# Mutating an antibody Fv against an IPT/TIG domain-containing protein

The target was an IPT/TIG domain-containing protein from Acidobacteriota.

Target sequence: MRSSLMAALALAVGASSLACAQAPMPRMVAVEPAAGKVGDILTVTGENLEKTHVAELFLTDGKNDLKVPITEQGATTLKFRIPPNAKPGRFALMILTAGKDPKYIEQPVKVTVQSPEAKTEQPKPEQPKAEETKPPAAPTP

Starting Fv, with heavy (HC) and light (LC) chains each numbered sequentially: VH: QVQLVQSGAEVKKPGASVKVSCKAFGYTFTLYKIHWVRQAPGQGLEWVGWINPSFGRTNYAQKFQGRVTMTRDTSISTAYMELSRLRSDDTAVYYCARRKIGERYLDIWGQGTMVTVSS VL: DIQMTQSPSSVSASVGDRVTIACRASESVSNYLNWYQQRPGKAPQLLIYAASTLHSGVPSRFSGSGSGTDFTLTINSLQPEDFATYYCQQSYSSYWTFGGGTKLEIK

All structures were modeled, and all outcomes were predicted from them rather than measured.

## Trial 1: HC N59Q + LC S94D

Relative to the starting design, HC N59Q + LC S94D was predicted to enhance affinity, and the variant became the reference, the running best on which subsequent mutations were made. LC Asp94 kept the serine's hydrogen bond to target Asn64 and added packing and a salt bridge with target Lys63. HC Gln59 only grazed that lysine, against which Asn59 had packed. The new charge pair was the likelier source of the gain, although neither mutation was tested alone.

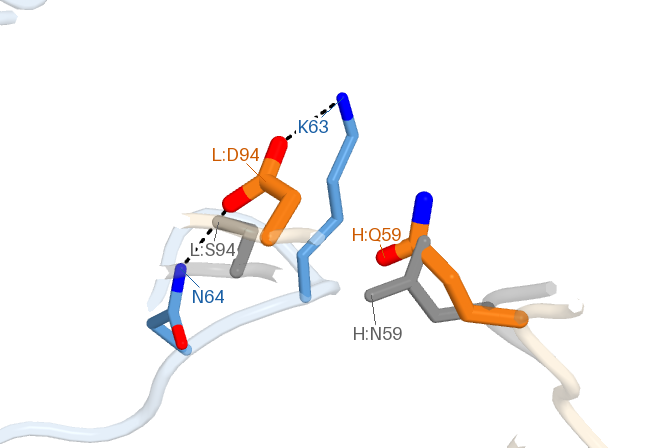
LC S94D + HC N59Q beside target Lys63 and Asn64, with old side chains gray, new ones orange and target residues blue. Here and below, any dashes link polar atoms that lie close in one sampled model; the text counts only contacts that most of the models share.

## Trial 2: HC I101L + LC Y92W

HC I101L + LC Y92W was predicted to be strongly deleterious. In CDR-H3, Ile101 had rested against target Phe58, Asp65 and Tyr104, whereas leucine missed Phe58. LC Tyr92 had packed against target Lys87 and hydrogen-bonded to it through the backbone, but tryptophan scarcely reached it. The pose also shifted, and either mutation could have contributed.

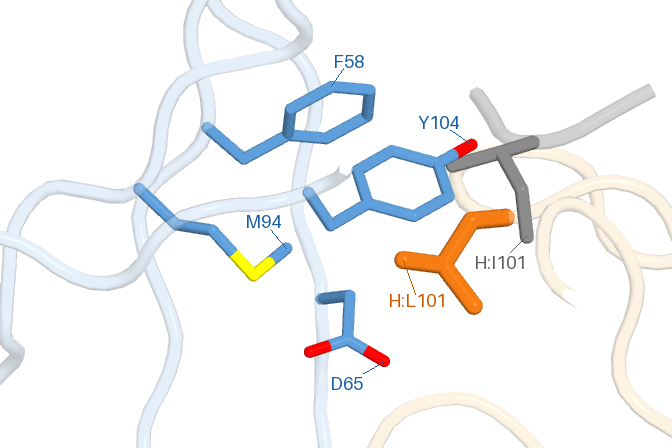
HC I101L with target Phe58, Asp65, Met94 and Tyr104.

## Trial 3: HC R104S + LC D94E

Combining HC R104S + LC D94E was expected to reduce affinity sharply. HC Ser104 lost the arginine's packing against target Asn64. LC Glu94 retained the salt bridge to target Lys63, but neither the packing there nor the hydrogen bond to Asn64. The binder moved, and HC contacts with target Phe58, Tyr104 and Glu106 were lost. Conserving the charge at LC 94 was not enough to preserve the interface in this pair.

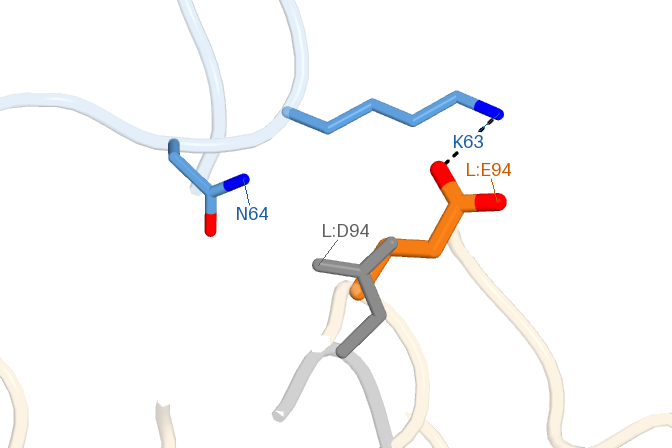
LC D94E with target Lys63 and Asn64.

## Trial 4: HC I101L

On its own, HC I101L was predicted to destabilize the complex. Leucine again contacted target Asp65 and Tyr104 but not Phe58, and a new backbone hydrogen bond between HC Leu31 and target Tyr104 did not compensate. Since leucine and isoleucine are isomers, the preference probably reflected where the side chain branches.

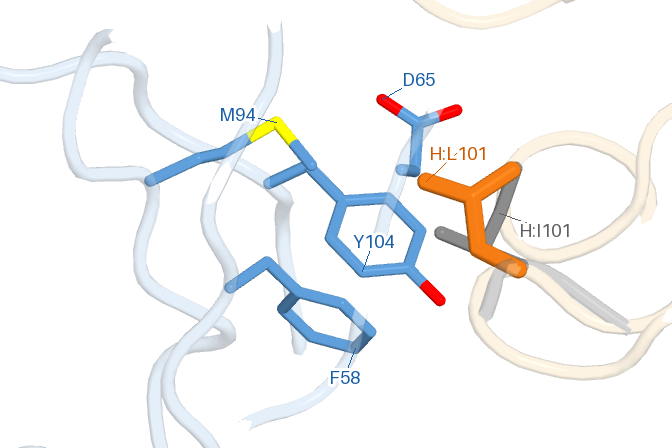
HC I101L among target Phe58, Asp65, Met94 and Tyr104.

## Trial 5: HC L31I + HC R104T

A large loss of affinity was predicted for HC L31I + HC R104T. In the reference, HC Leu31 lay against target Pro102 and Tyr104, and HC Arg104 against target Asn64. The variant could not be placed reliably on the target, so the structural cause remained uncertain.

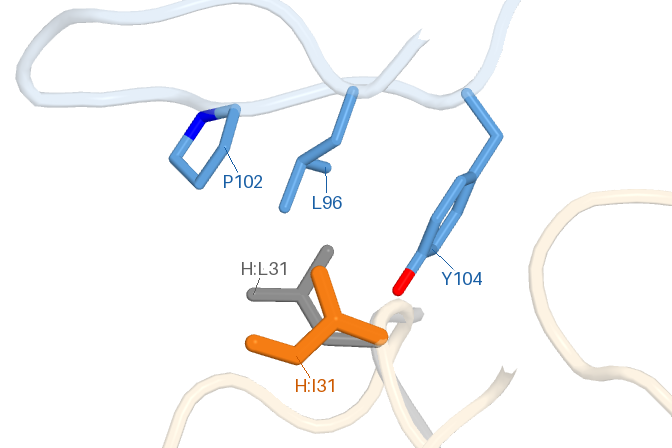
HC L31I with target Leu96, Pro102 and Tyr104.

## Trial 6: HC R99Q

HC R99Q was predicted to be beneficial and was carried into the reference. This CDR-H3 arginine had only brushed target Asn64, and glutamine made no persistent contact, so direct interactions did not explain the gain. Removing a positive charge near a lysine-bearing target loop may have helped.

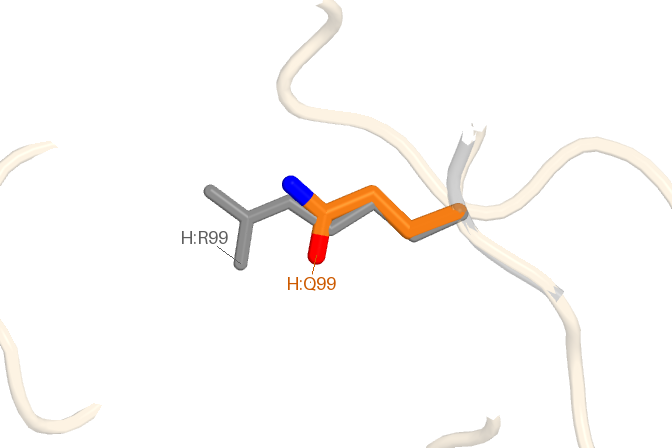
HC R99Q, with the old binder laid onto the new pose and no target residue close enough to draw.

## Trial 7: HC I101L

In the updated reference, HC I101L was again expected to reduce affinity. Packing with target Phe58 disappeared as before. HC Arg57 also lost its hydrogen bond to the backbone of target Gly62, and HC Arg104 its packing with target Asn64. The repeat in a second background strengthened the case for isoleucine's shape.

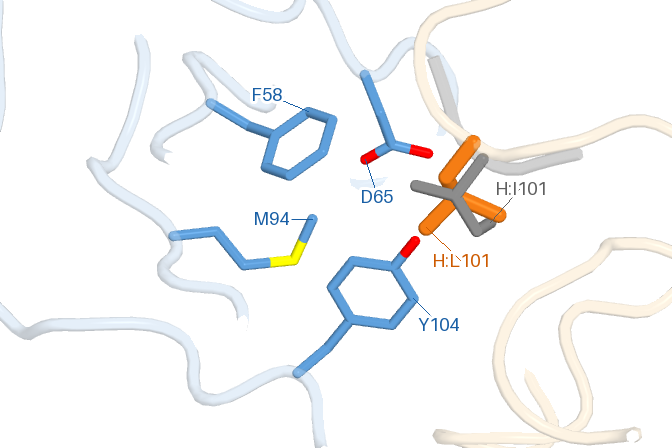
HC I101L near target Phe58, Asp65, Met94 and Tyr104.

## Trial 8: LC S28D

LC S28D was predicted to be neutral and was not retained. Neither serine nor aspartate at this CDR-L1 position engaged the target consistently, so the added charge apparently had no stable partner.

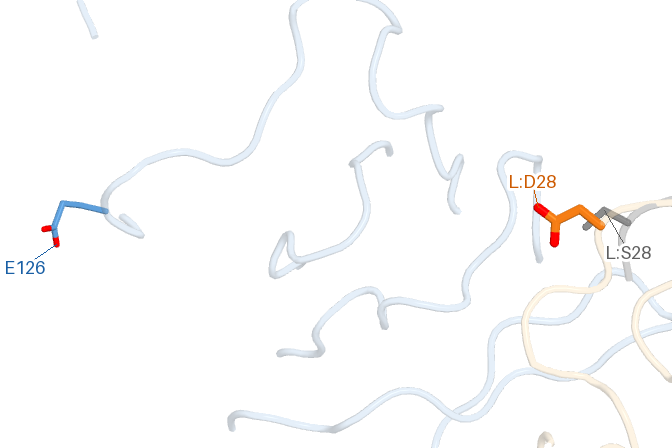
LC S28D with target Glu126.

## Trial 9: HC L31F + HC W50F

The pair HC L31F + HC W50F was predicted to destabilize the complex severely. In CDR-H1, Phe31 kept the contacts with target Pro102 and Tyr104 and added Leu96. In CDR-H2, Phe50 lay against target Lys63, as tryptophan had. HC Arg57 lost its hydrogen bond to target Gly62, but the contacts offered little explanation for so large a penalty.

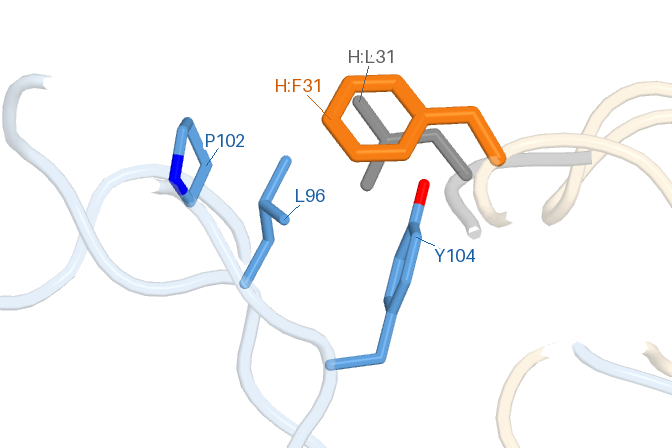
HC L31F with target Leu96, Pro102 and Tyr104.

## Trial 10: LC V29I

With LC V29I, predicted affinity was essentially unchanged, and the reference kept valine. Neither side chain made lasting contact with the target. The pose shifted, removing the hydrogen bond from HC Arg57 to target Gly62 and the packing of HC Arg104 with target Asn64, which suggested that neither interaction was decisive.

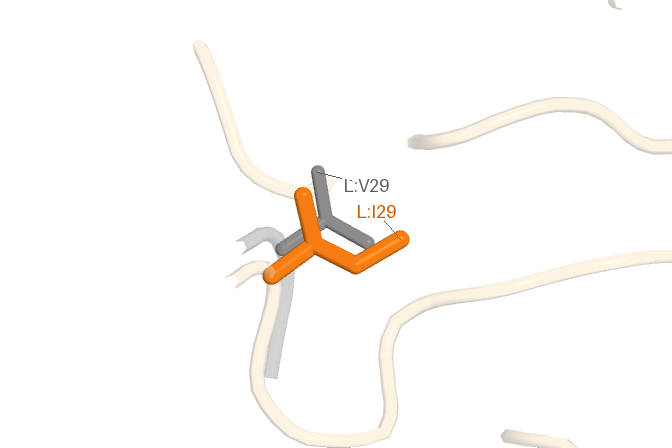
LC V29I, with no target residue near enough to show.

## Trial 11: HC S54M + HC R104Y

HC S54M + HC R104Y was expected to reduce affinity greatly. HC Met54 packed against target Lys103 and Tyr104, where serine had only skimmed the tyrosine. HC Tyr104 exchanged the arginine's packing and hydrogen bond with target Asn64 for a hydrogen bond to the backbone of target Asp65. The new contacts came with a displaced pose, which may have fitted less well overall.

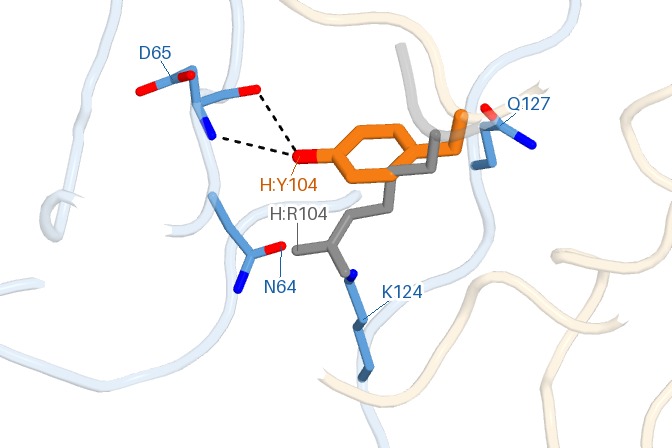
HC R104Y with target Asn64, Asp65, Lys124 and Gln127.

## Trial 12: HC G102N

The prediction for HC G102N was deleterious. The CDR-H3 glycine had made only glancing contact with target Phe58 and Asp65, whereas asparagine packed against Phe58 and Lys67. HC Arg57 again lost its bond to target Gly62. Glycine permits backbone conformations that other residues disfavor, and that freedom may have mattered more than extra packing.

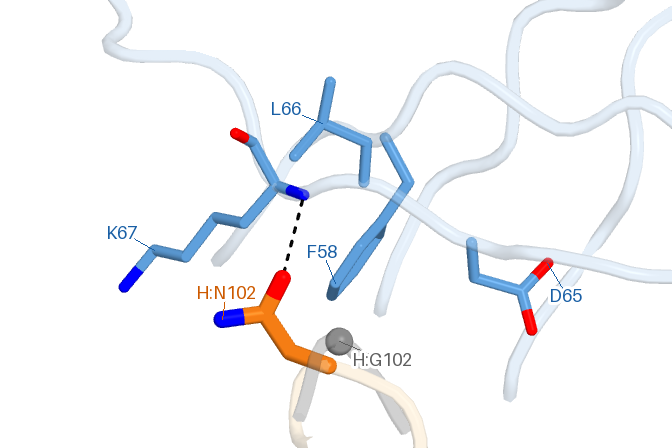
HC G102N with target Phe58, Asp65, Leu66 and Lys67.

## Trial 13: HC L31F + HC R57G

Marked destabilization was predicted for HC L31F + HC R57G. HC Phe31 once more reached target Leu96. Glycine at HC 57 gave up the arginine's packing and hydrogen bond with target Gly62 and its salt bridge to target Glu106, and the pose changed. Those losses were a plausible cause, but Phe31, also present in trial 9, could have shared responsibility.

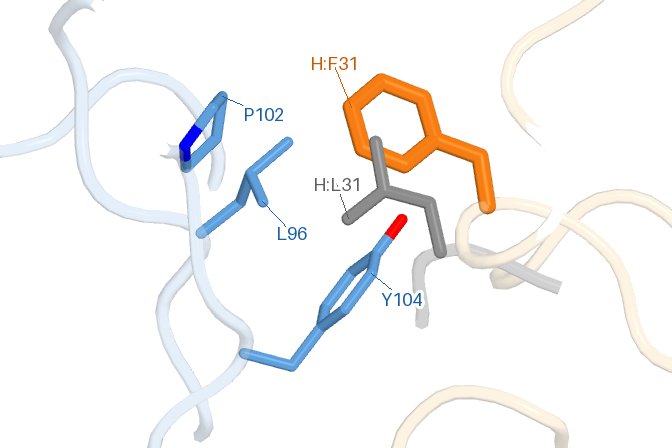
HC L31F beside target Leu96, Pro102 and Tyr104.

## Trial 14: HC Q59N + LC Y92K

HC Q59N + LC Y92K was predicted to stabilize the complex, and both mutations entered the reference. The restored HC Asn59 packed against target Lys63, as Gln59 by then also did. LC Lys92 surrendered the tyrosine's interactions with target Lys87 and found no steady partner. The contacts did not account for the improvement, and neither mutation could be credited separately.

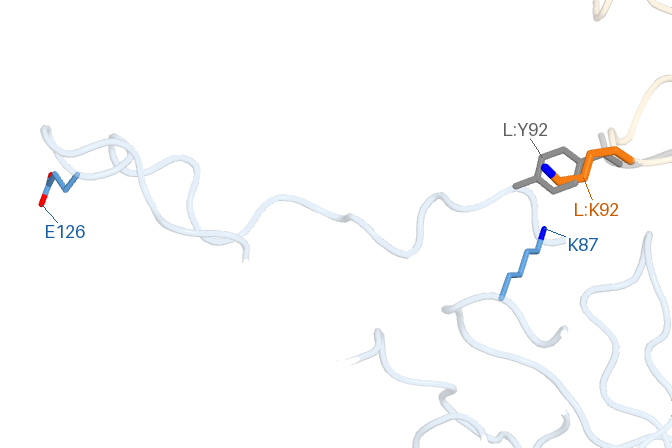
LC Y92K with target Lys87 and Glu126.

## Trial 15: HC G102T + LC Y32D

HC G102T + LC Y32D was predicted to be highly deleterious. HC Thr102 packed against target Phe58, while LC Asp32 lost the tyrosine's faint contact with target Asn85. The result was consistent with a preference for glycine at HC 102, although the LC mutation may also have been costly.

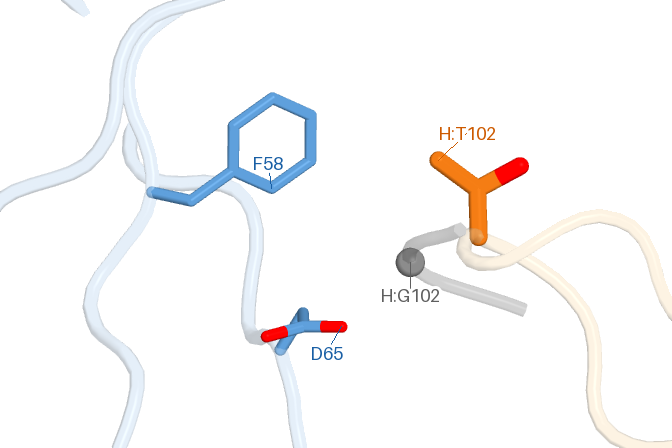
HC G102T with target Phe58 and Asp65.

## The resulting design

The best design came from trial 14 and was expected to have far higher affinity than the starting Fv. With HC 59 back at asparagine, its net mutations were HC R99Q + LC Y92K + LC S94D, and its interface was modeled with confidence.

Final sequence: VH: QVQLVQSGAEVKKPGASVKVSCKAFGYTFTLYKIHWVRQAPGQGLEWVGWINPSFGRTNYAQKFQGRVTMTRDTSISTAYMELSRLRSDDTAVYYCARQKIGERYLDIWGQGTMVTVSS VL: DIQMTQSPSSVSASVGDRVTIACRASESVSNYLNWYQQRPGKAPQLLIYAASTLHSGVPSRFSGSGSGTDFTLTINSLQPEDFATYYCQQSKSDYWTFGGGTKLEIK

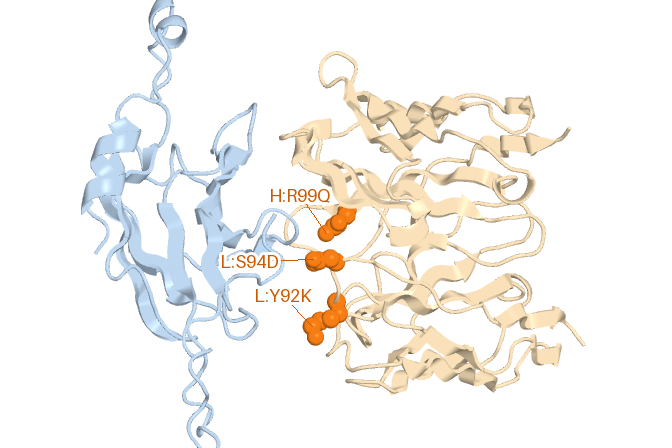
The final complex, with the target pale blue, the binder pale orange and the side chains of HC R99Q + LC Y92K + LC S94D as orange spheres.

## What the target wants from a binder

The predictions favored a binder that surrounded the target's Gly62–Lys63–Asn64 loop. A short acidic side chain, LC Asp94, paired with Lys63 and hydrogen-bonded to Asn64. The aromatic HC Trp50 and polar HC Asn59 packed against the same lysine, while the long hydrogen-bond donors HC Lys33 and HC Arg57 engaged the loop's backbone.

Hydrophobic side chains covered a second patch around target Tyr104: HC Leu31, Phe55 and Ile101, which also reached target Pro102, Met94 and Asp65, respectively. Isoleucine was consistently preferred to leucine at HC 101, although its packing with target Phe58 was absent from the final model and may not have been the whole reason.

Beyond these patches, the predictions favored glutamine over arginine at HC 99, and glycine at HC 102. LC Lys92 was supported only together with HC Asn59. Every variant replacing HC Leu31 or HC Arg104 fared much worse, always alongside a second mutation, so both were safest left in place. Adding bulk merely to gain contacts was disfavored: larger residues at HC 31, 54 and 102 touched more of the target, yet every design carrying them had lower predicted affinity.